# Substitutions in a minibinder against UPF0102 protein ABSDF1354

The target is the UPF0102 protein ABSDF1354. Its site combines a helical face, a neighboring strand and nearby loops.

Target sequence: MVVAQQLGQWAEQTALKLLKEQNYEWVASNYHSRRGEVDLIVKRGNELIFVEVKARGQGNYGQACEMVTLSKQKKIIKTAMRFLQRYPSYQDFYCRFDVICFDFPQKIAKTVQQDFSKFHYDLQWIENAFTLD

Starting 72-residue minibinder: MSASERAREVLRRAGLSSYRFLRQRKPDGRTVYSFGKFGFSEDEIRSLASSSESELRDKLRRFKDELISFLR

A model of the two together, with the target as the first chain:
Amino acid sequence: MVVAQQLGQWAEQTALKLLKEQNYEWVASNYHSRRGEVDLIVKRGNELIFVEVKARGQGNYGQACEMVTLSKQKKIIKTAMRFLQRYPSYQDFYCRFDVICFDFPQKIAKTVQQDFSKFHYDLQWIENAFTLD
Amino acid sequence: MSASERAREVLRRAGLSSYRFLRQRKPDGRTVYSFGKFGFSEDEIRSLASSSESELRDKLRRFKDELISFLR
């Protein structure tokens, strides 16, 4: 497994750096509930953003941005609701669900150590990627 | 009273004070208060908040059962 975990960890750290460059403040990473998990929670002004971070190499099913299933969306929403129960000081924030995707068009070698920032990749940040129906 | 304060009051009166609506802004500028699969406009929240206790309890009983199921 090592490469997939490394890519995921790099993607999350890189997404947080991007968010901070856009003046978002970190709130939580890898927030879990019994119902699911959220990769990053950040805030700016009166907005509280729940961020799903995805990274895919060549040969994966679909594009990274296409792949937040309805089931995953529901789990993220449930986790956000649990977050607000636990931290009621955020109850007046506008909540938003974003996806940040890193698509690597090339195969990534299965080596022990990789600097993914040296690979060419496409970045998409999709604000309001999903809402409740 | 703001719509956000009314939304909290609706949940408190319904015996759901430990829960919160997700407050979202749609791309067209509308504010929606989401709870499970349900979304309420600011006007709908205002209507719920102005309901009598018996009306609120009736409206939210069915909603509460679906919410508990959603959160499982």

All structures and outcomes here are computed, and none is measured. Initially, binder Arg23 pairs its backbone with target Cys95, binder Leu22 lies against a hydrophobic patch including target Met81 and Phe97, and binder Ser4 and Arg8 meet target Asp92. Each round modifies the best design so far, called the parent sequence. Residues belong to the binder unless marked as the target's.

1. Following Arg23→Asn, the complex shows essentially unchanged predicted binding. This strand position trades hydrogen bonds with target Tyr94 and the target Asp92 backbone for bonding to the target Gln91 backbone. Pairing with target Cys95 and packing on target Tyr94 persist, which may explain the tolerance.

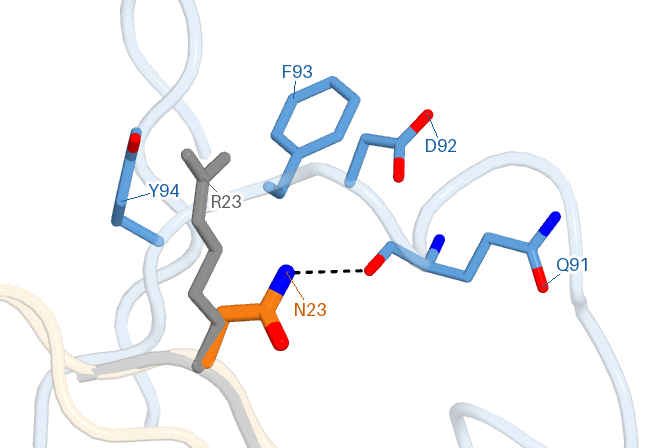
Arg23→Asn with target Gln91, Asp92, Phe93 and Tyr94, showing the old side chain in gray, the new in orange and target residues in blue. Throughout, dashed lines are the polar contacts of just the one model drawn; the description keeps to bonds found in a majority of the models.

2. The predicted effect of Arg23→Lys on binding is strongly favorable. Lysine gives up the hydrogen bond to target Tyr94 but keeps the backbone contacts, and adds packing and a salt bridge with target Asp92. Its compact charged tip may fit beside that carboxylate better than arginine's broad guanidinium. This variant becomes the parent sequence.

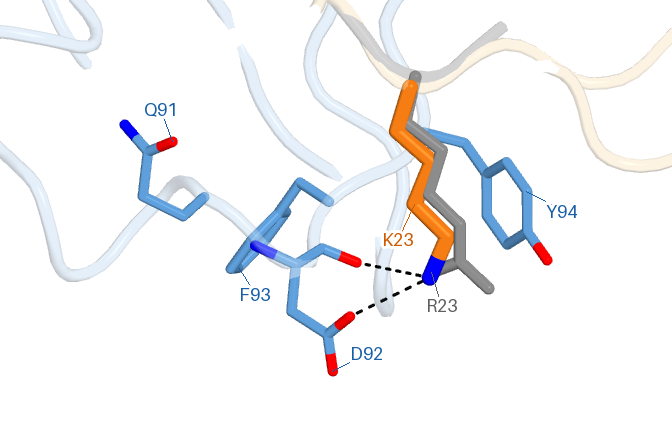
Arg23→Lys with target Gln91, Asp92, Phe93 and Tyr94.

3. For Arg25→Lys, the computed binding outlook is neutral. Either side chain at this strand position packs against target Tyr94 and hydrogen-bonds to it. The salt bridge from Lys23 to target Asp92 disappears without evident cost, and the parent sequence is retained.

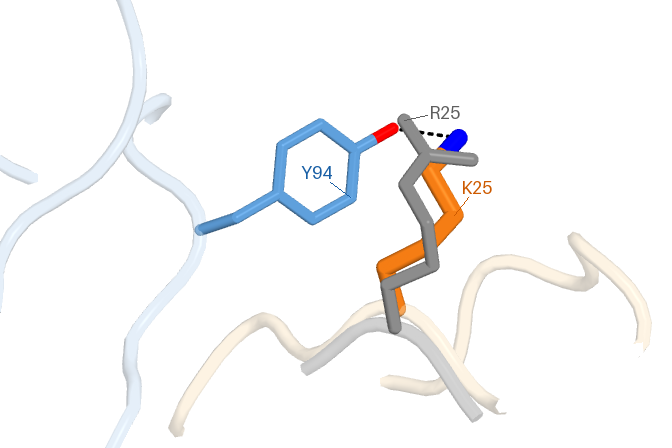
Arg25→Lys with target Tyr94.

4. Following Leu71→Gln, modelled binding is greatly impaired. In the C-terminal loop, leucine rests against target Lys78 and bonds to it through the backbone, whereas glutamine only grazes target Arg82. A polar amide probably suits lysine's hydrocarbon stem less well. Lys23 also loses its salt bridge.

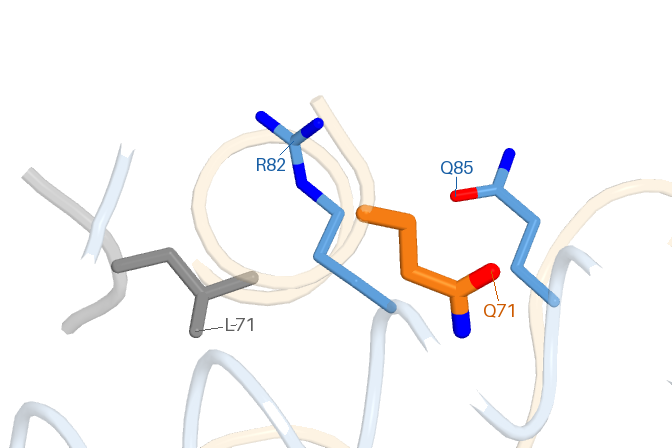
Leu71→Gln with target Arg82 and Gln85, the old binder superimposed on the new pose.

5. Ser2→Glu has an unfavorable effect on predicted binding. The serine, in the N-terminal loop, lightly touches target Asp92, while glutamate makes no lasting contact. Ser4 loses its hydrogen bond to the target Gln91 backbone, and Lys23 its salt bridge. Repulsion from target Asp92 may unsettle this region.

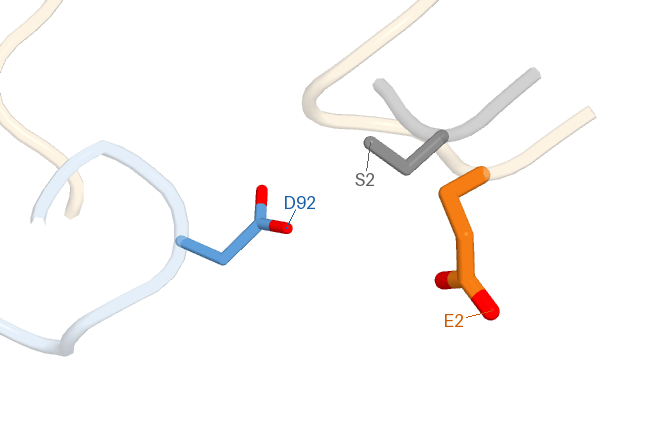
Ser2→Glu with target Asp92.

6. The computed binding outlook for Lys23→Ser/Phe70→Leu is strongly negative. In the parent sequence, Lys23 engages target Asp92, Tyr94 and Cys95, and loop residue Phe70 lies against target Lys74 and Ile77. The variant cannot be placed reliably on the target, and the two substitutions' contributions cannot be separated.

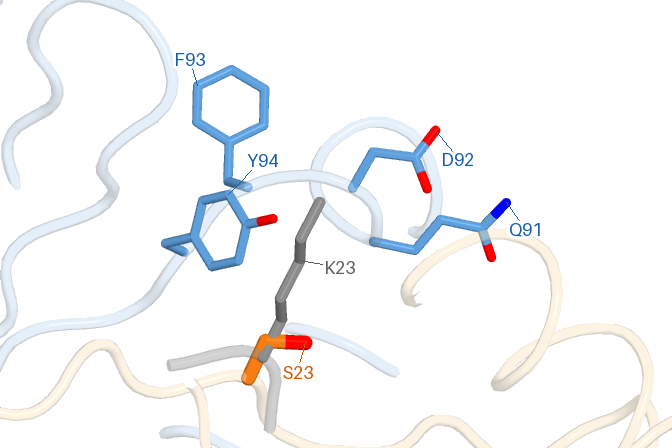
Lys23→Ser with target Gln91, Asp92, Phe93 and Tyr94.

7. Following Gln24→Lys, the complex shows weaker predicted binding. Glutamine at this strand position only brushes the target, whereas lysine hydrogen-bonds to target Thr131 and forms a salt bridge with target Asp133. However, Lys23 loses its packing and salt bridge with target Asp92, and Ser4 its bond to target Gln91. The new contacts may come at the expense of more useful ones.

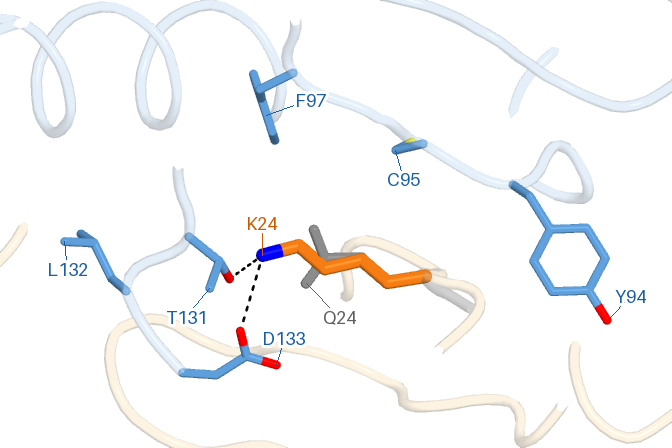
Gln24→Lys with target Tyr94, Cys95, Phe97, Thr131, Leu132 and Asp133.

8. The modelled effect of Ile68→Glu on binding is favorable. Isoleucine in the third helix has no stable target partner, while glutamate forms a salt bridge with target Arg35. Other contacts are unchanged, so charge pairing is the likely cause. Glu68 joins Lys23 in the parent sequence.

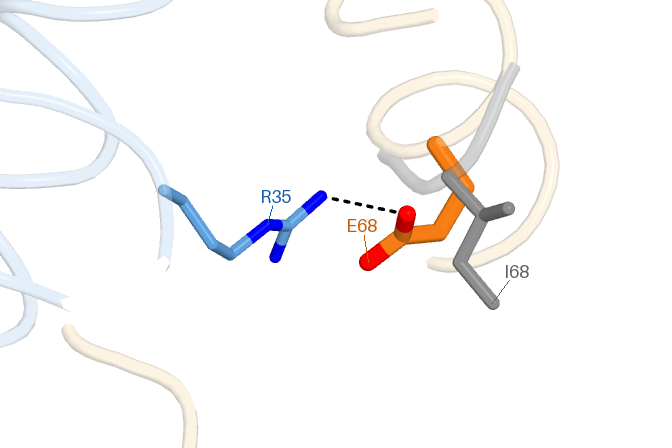
Ile68→Glu with target Arg35.

9. For Arg20→Pro, the predicted binding outlook is neutral. This loop position stays against target Gln85 and exchanges target Leu84 for target Met81. Phe21 gains contacts with target Gln91 as Ser4 and Arg8 lose some, so the changes may offset each other. Proline is not carried forward.

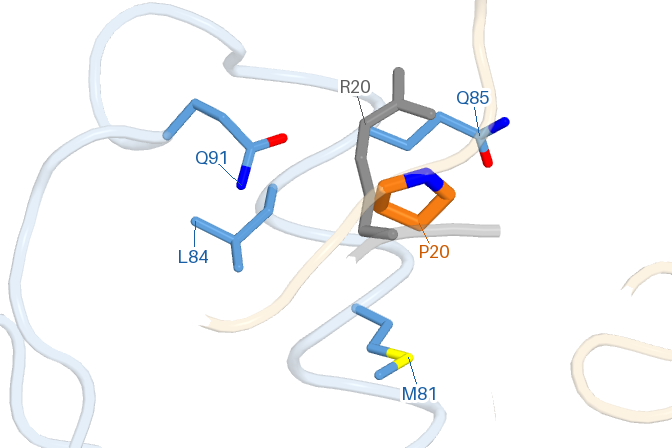
Arg20→Pro with target Met81, Leu84, Gln85 and Gln91.

10. Following Lys23→Arg, computed binding is much weaker. Arginine restores the hydrogen bond to target Tyr94 but forfeits the salt bridge and the packing on target Asp92 and Phe93. This mirrors round 2 and suggests that positive charge alone is insufficient here.

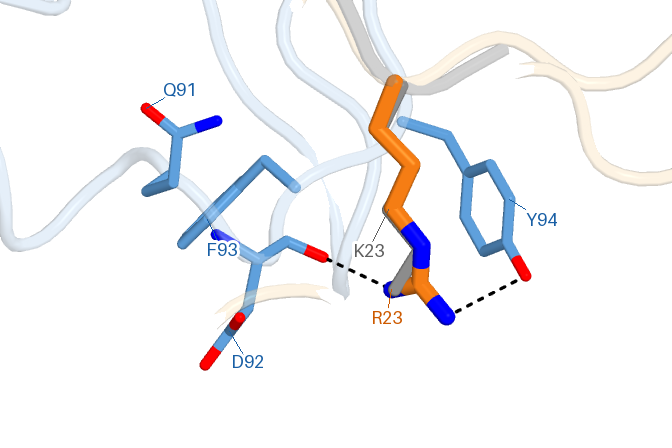
Lys23→Arg with target Gln91, Asp92, Phe93 and Tyr94.

11. The expected effect of Lys23→Phe/Gln24→Ile on binding is strongly unfavorable. Two polar strand residues become hydrophobic, and no dependable bound arrangement emerges. Removing the amine beside target Asp92 is a plausible cause, but neither substitution is tested alone.

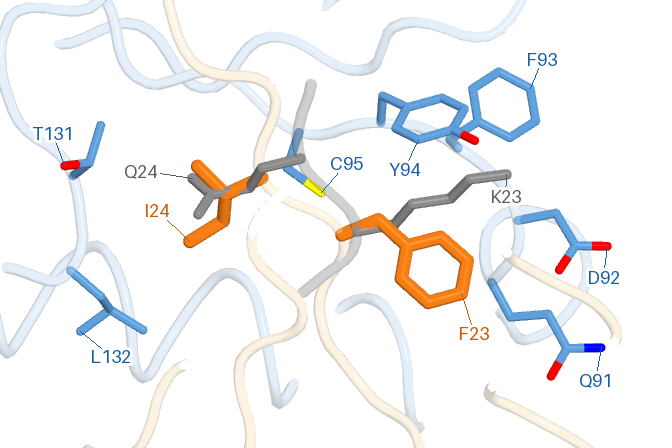
Lys23→Phe/Gln24→Ile with target Gln91 through Cys95, Thr131 and Leu132.

12. Leu22→Val/Arg72→Gln gives a negative outlook for predicted binding. On the strand, the shorter valine keeps target Leu132 but touches target Cys95 in place of target Phe97. At the C terminus, the backbone hydrogen bond to target Lys74 gives way to glancing contacts with target Arg35 and Lys78. Either shallower hydrophobic packing or a looser tail could contribute.

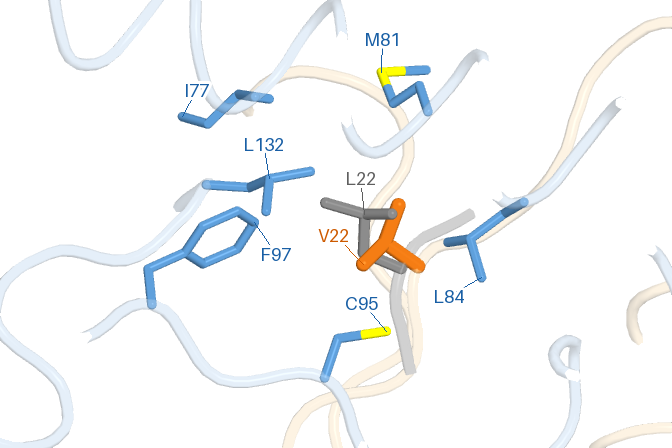
Leu22→Val with target Ile77, Met81, Leu84, Cys95, Phe97 and Leu132.

13. Following Lys23→Asn, the complex shows greatly impaired predicted binding. Asparagine retains the pairing with target Cys95 but loses contact with target Asp92, and the binder shifts. Short and uncharged, it probably cannot replace lysine's amine. The same residue is neutral in round 1, where the comparison is with arginine.

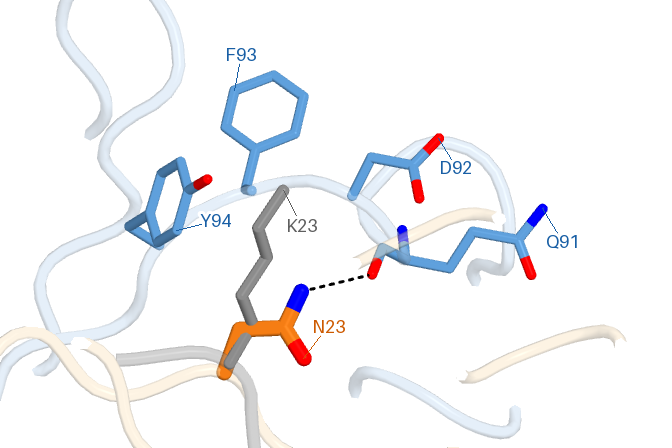
Lys23→Asn with target Gln91, Asp92, Phe93 and Tyr94.

14. The computed effect of Arg8→Glu on binding is essentially null. This first-helix position loses its hydrogen bond to target Gln91 but still packs against it. Neither that bond nor the positive charge appears essential, and the parent sequence keeps arginine.

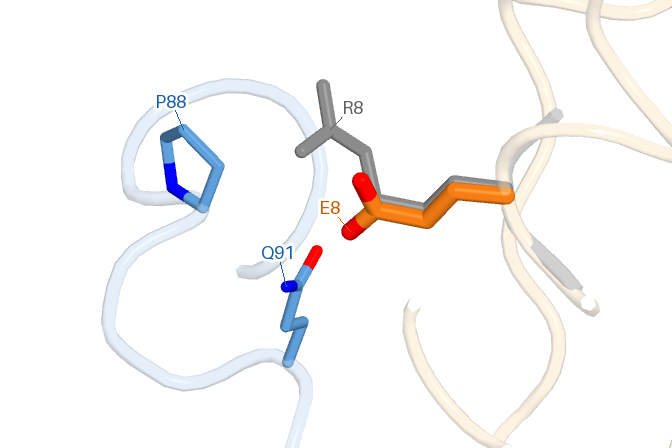
Arg8→Glu with target Pro88 and Gln91.

15. For Ser4→Glu, the modelled binding outlook is strongly negative. Serine in the first helix hydrogen-bonds to target Asp92 and the target Gln91 backbone, while glutamate merely rests against the aspartate. Lys23 also loses its packing there. A larger, acidic side chain probably crowds and repels the target carboxylate.

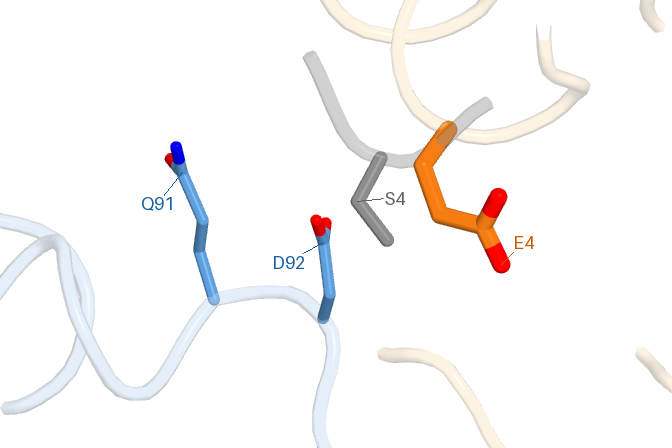
Ser4→Glu with target Gln91 and Asp92.

16. Following Lys37→Arg/Phe70→Glu, predicted binding improves. Loop position 37 goes from marginal contact to a backbone-to-backbone hydrogen bond with target Asp133. Position 70 releases target Lys74 and Ile77 and finds no steady partner, while Arg20 and Leu22 gain packing on target Met81. The loop bond and the repacking may both help, but neither substitution can be credited alone. Both enter the parent sequence.

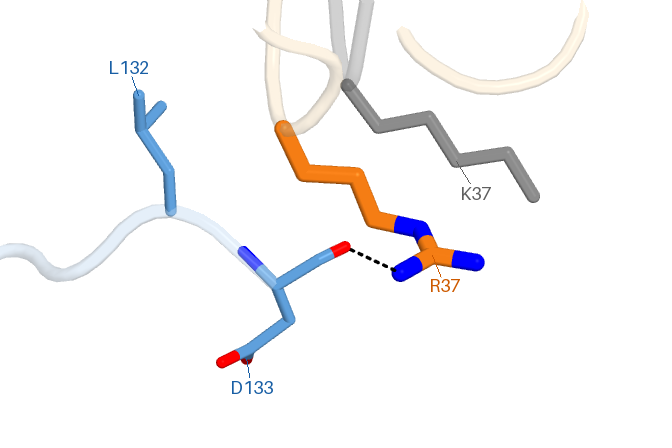
Lys37→Arg with target Leu132 and Asp133.

17. The predicted effect of Gly39→Ser on binding is strongly unfavorable. Glycine in the third strand makes no persistent target contact, and serine only skims target Leu132 and Asp133. The binder nevertheless shifts, breaking hydrogen bonds from Ser4 to target Asp92 and from Arg8 to target Gln91. Local contacts do not explain this, though glycine's small size or backbone freedom may matter.

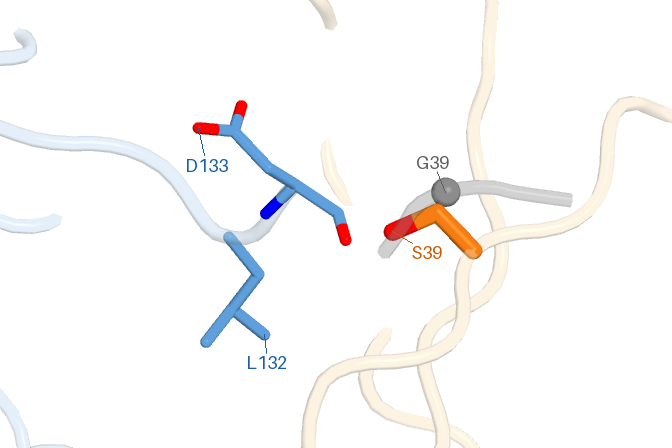
Gly39→Ser with target Leu132 and Asp133.

The best design comes from round 16 and carries Arg23→Lys/Lys37→Arg/Ile68→Glu/Phe70→Glu. Its predicted binding is far better than the starting design's, and its interface is modelled with confidence.

Final sequence: MSASERAREVLRRAGLSSYRFLKQRKPDGRTVYSFGRFGFSEDEIRSLASSSESELRDKLRRFKDELESELR

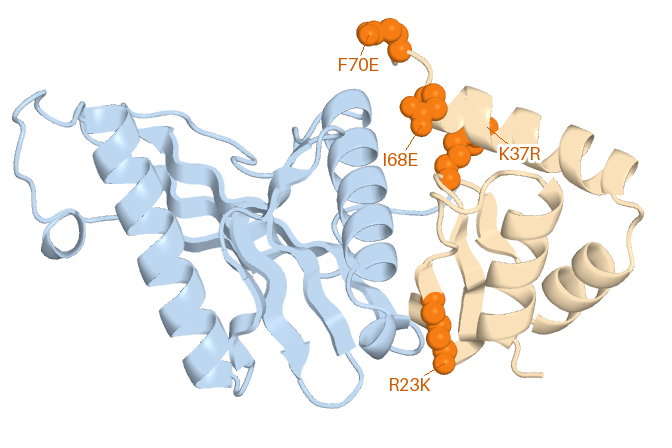
The final complex, with the target in pale blue, the binder in pale orange and side chains that differ from the start as orange spheres.

The predictions favor a binder strand paired with target Cys95, with lysine at position 23 beside target Asp92 and Tyr94. Its fit may matter more than its salt bridge, which the final model lacks. Arginine or lysine serves at position 25 against target Tyr94, and a small hydrogen-bonding serine suits position 4 beside target Asp92. In the final design, Tyr19, Arg20, Leu22, Phe35 and Leu67 surround target Met81, with Leu22 also reaching target Phe97. Acidic side chains complement the basic patch: Glu68 pairs with target Arg35 and Lys78, and Glu66 with target Lys74. Arg37 and Glu70 are supported only as a pair, while positions 8 and 20 tolerate the substitutions tried.

The predictions disfavor arginine or asparagine at position 23, glutamate at positions 2 and 4 near target Asp92, lysine at position 24, glutamine in place of Leu71, and serine in place of Gly39.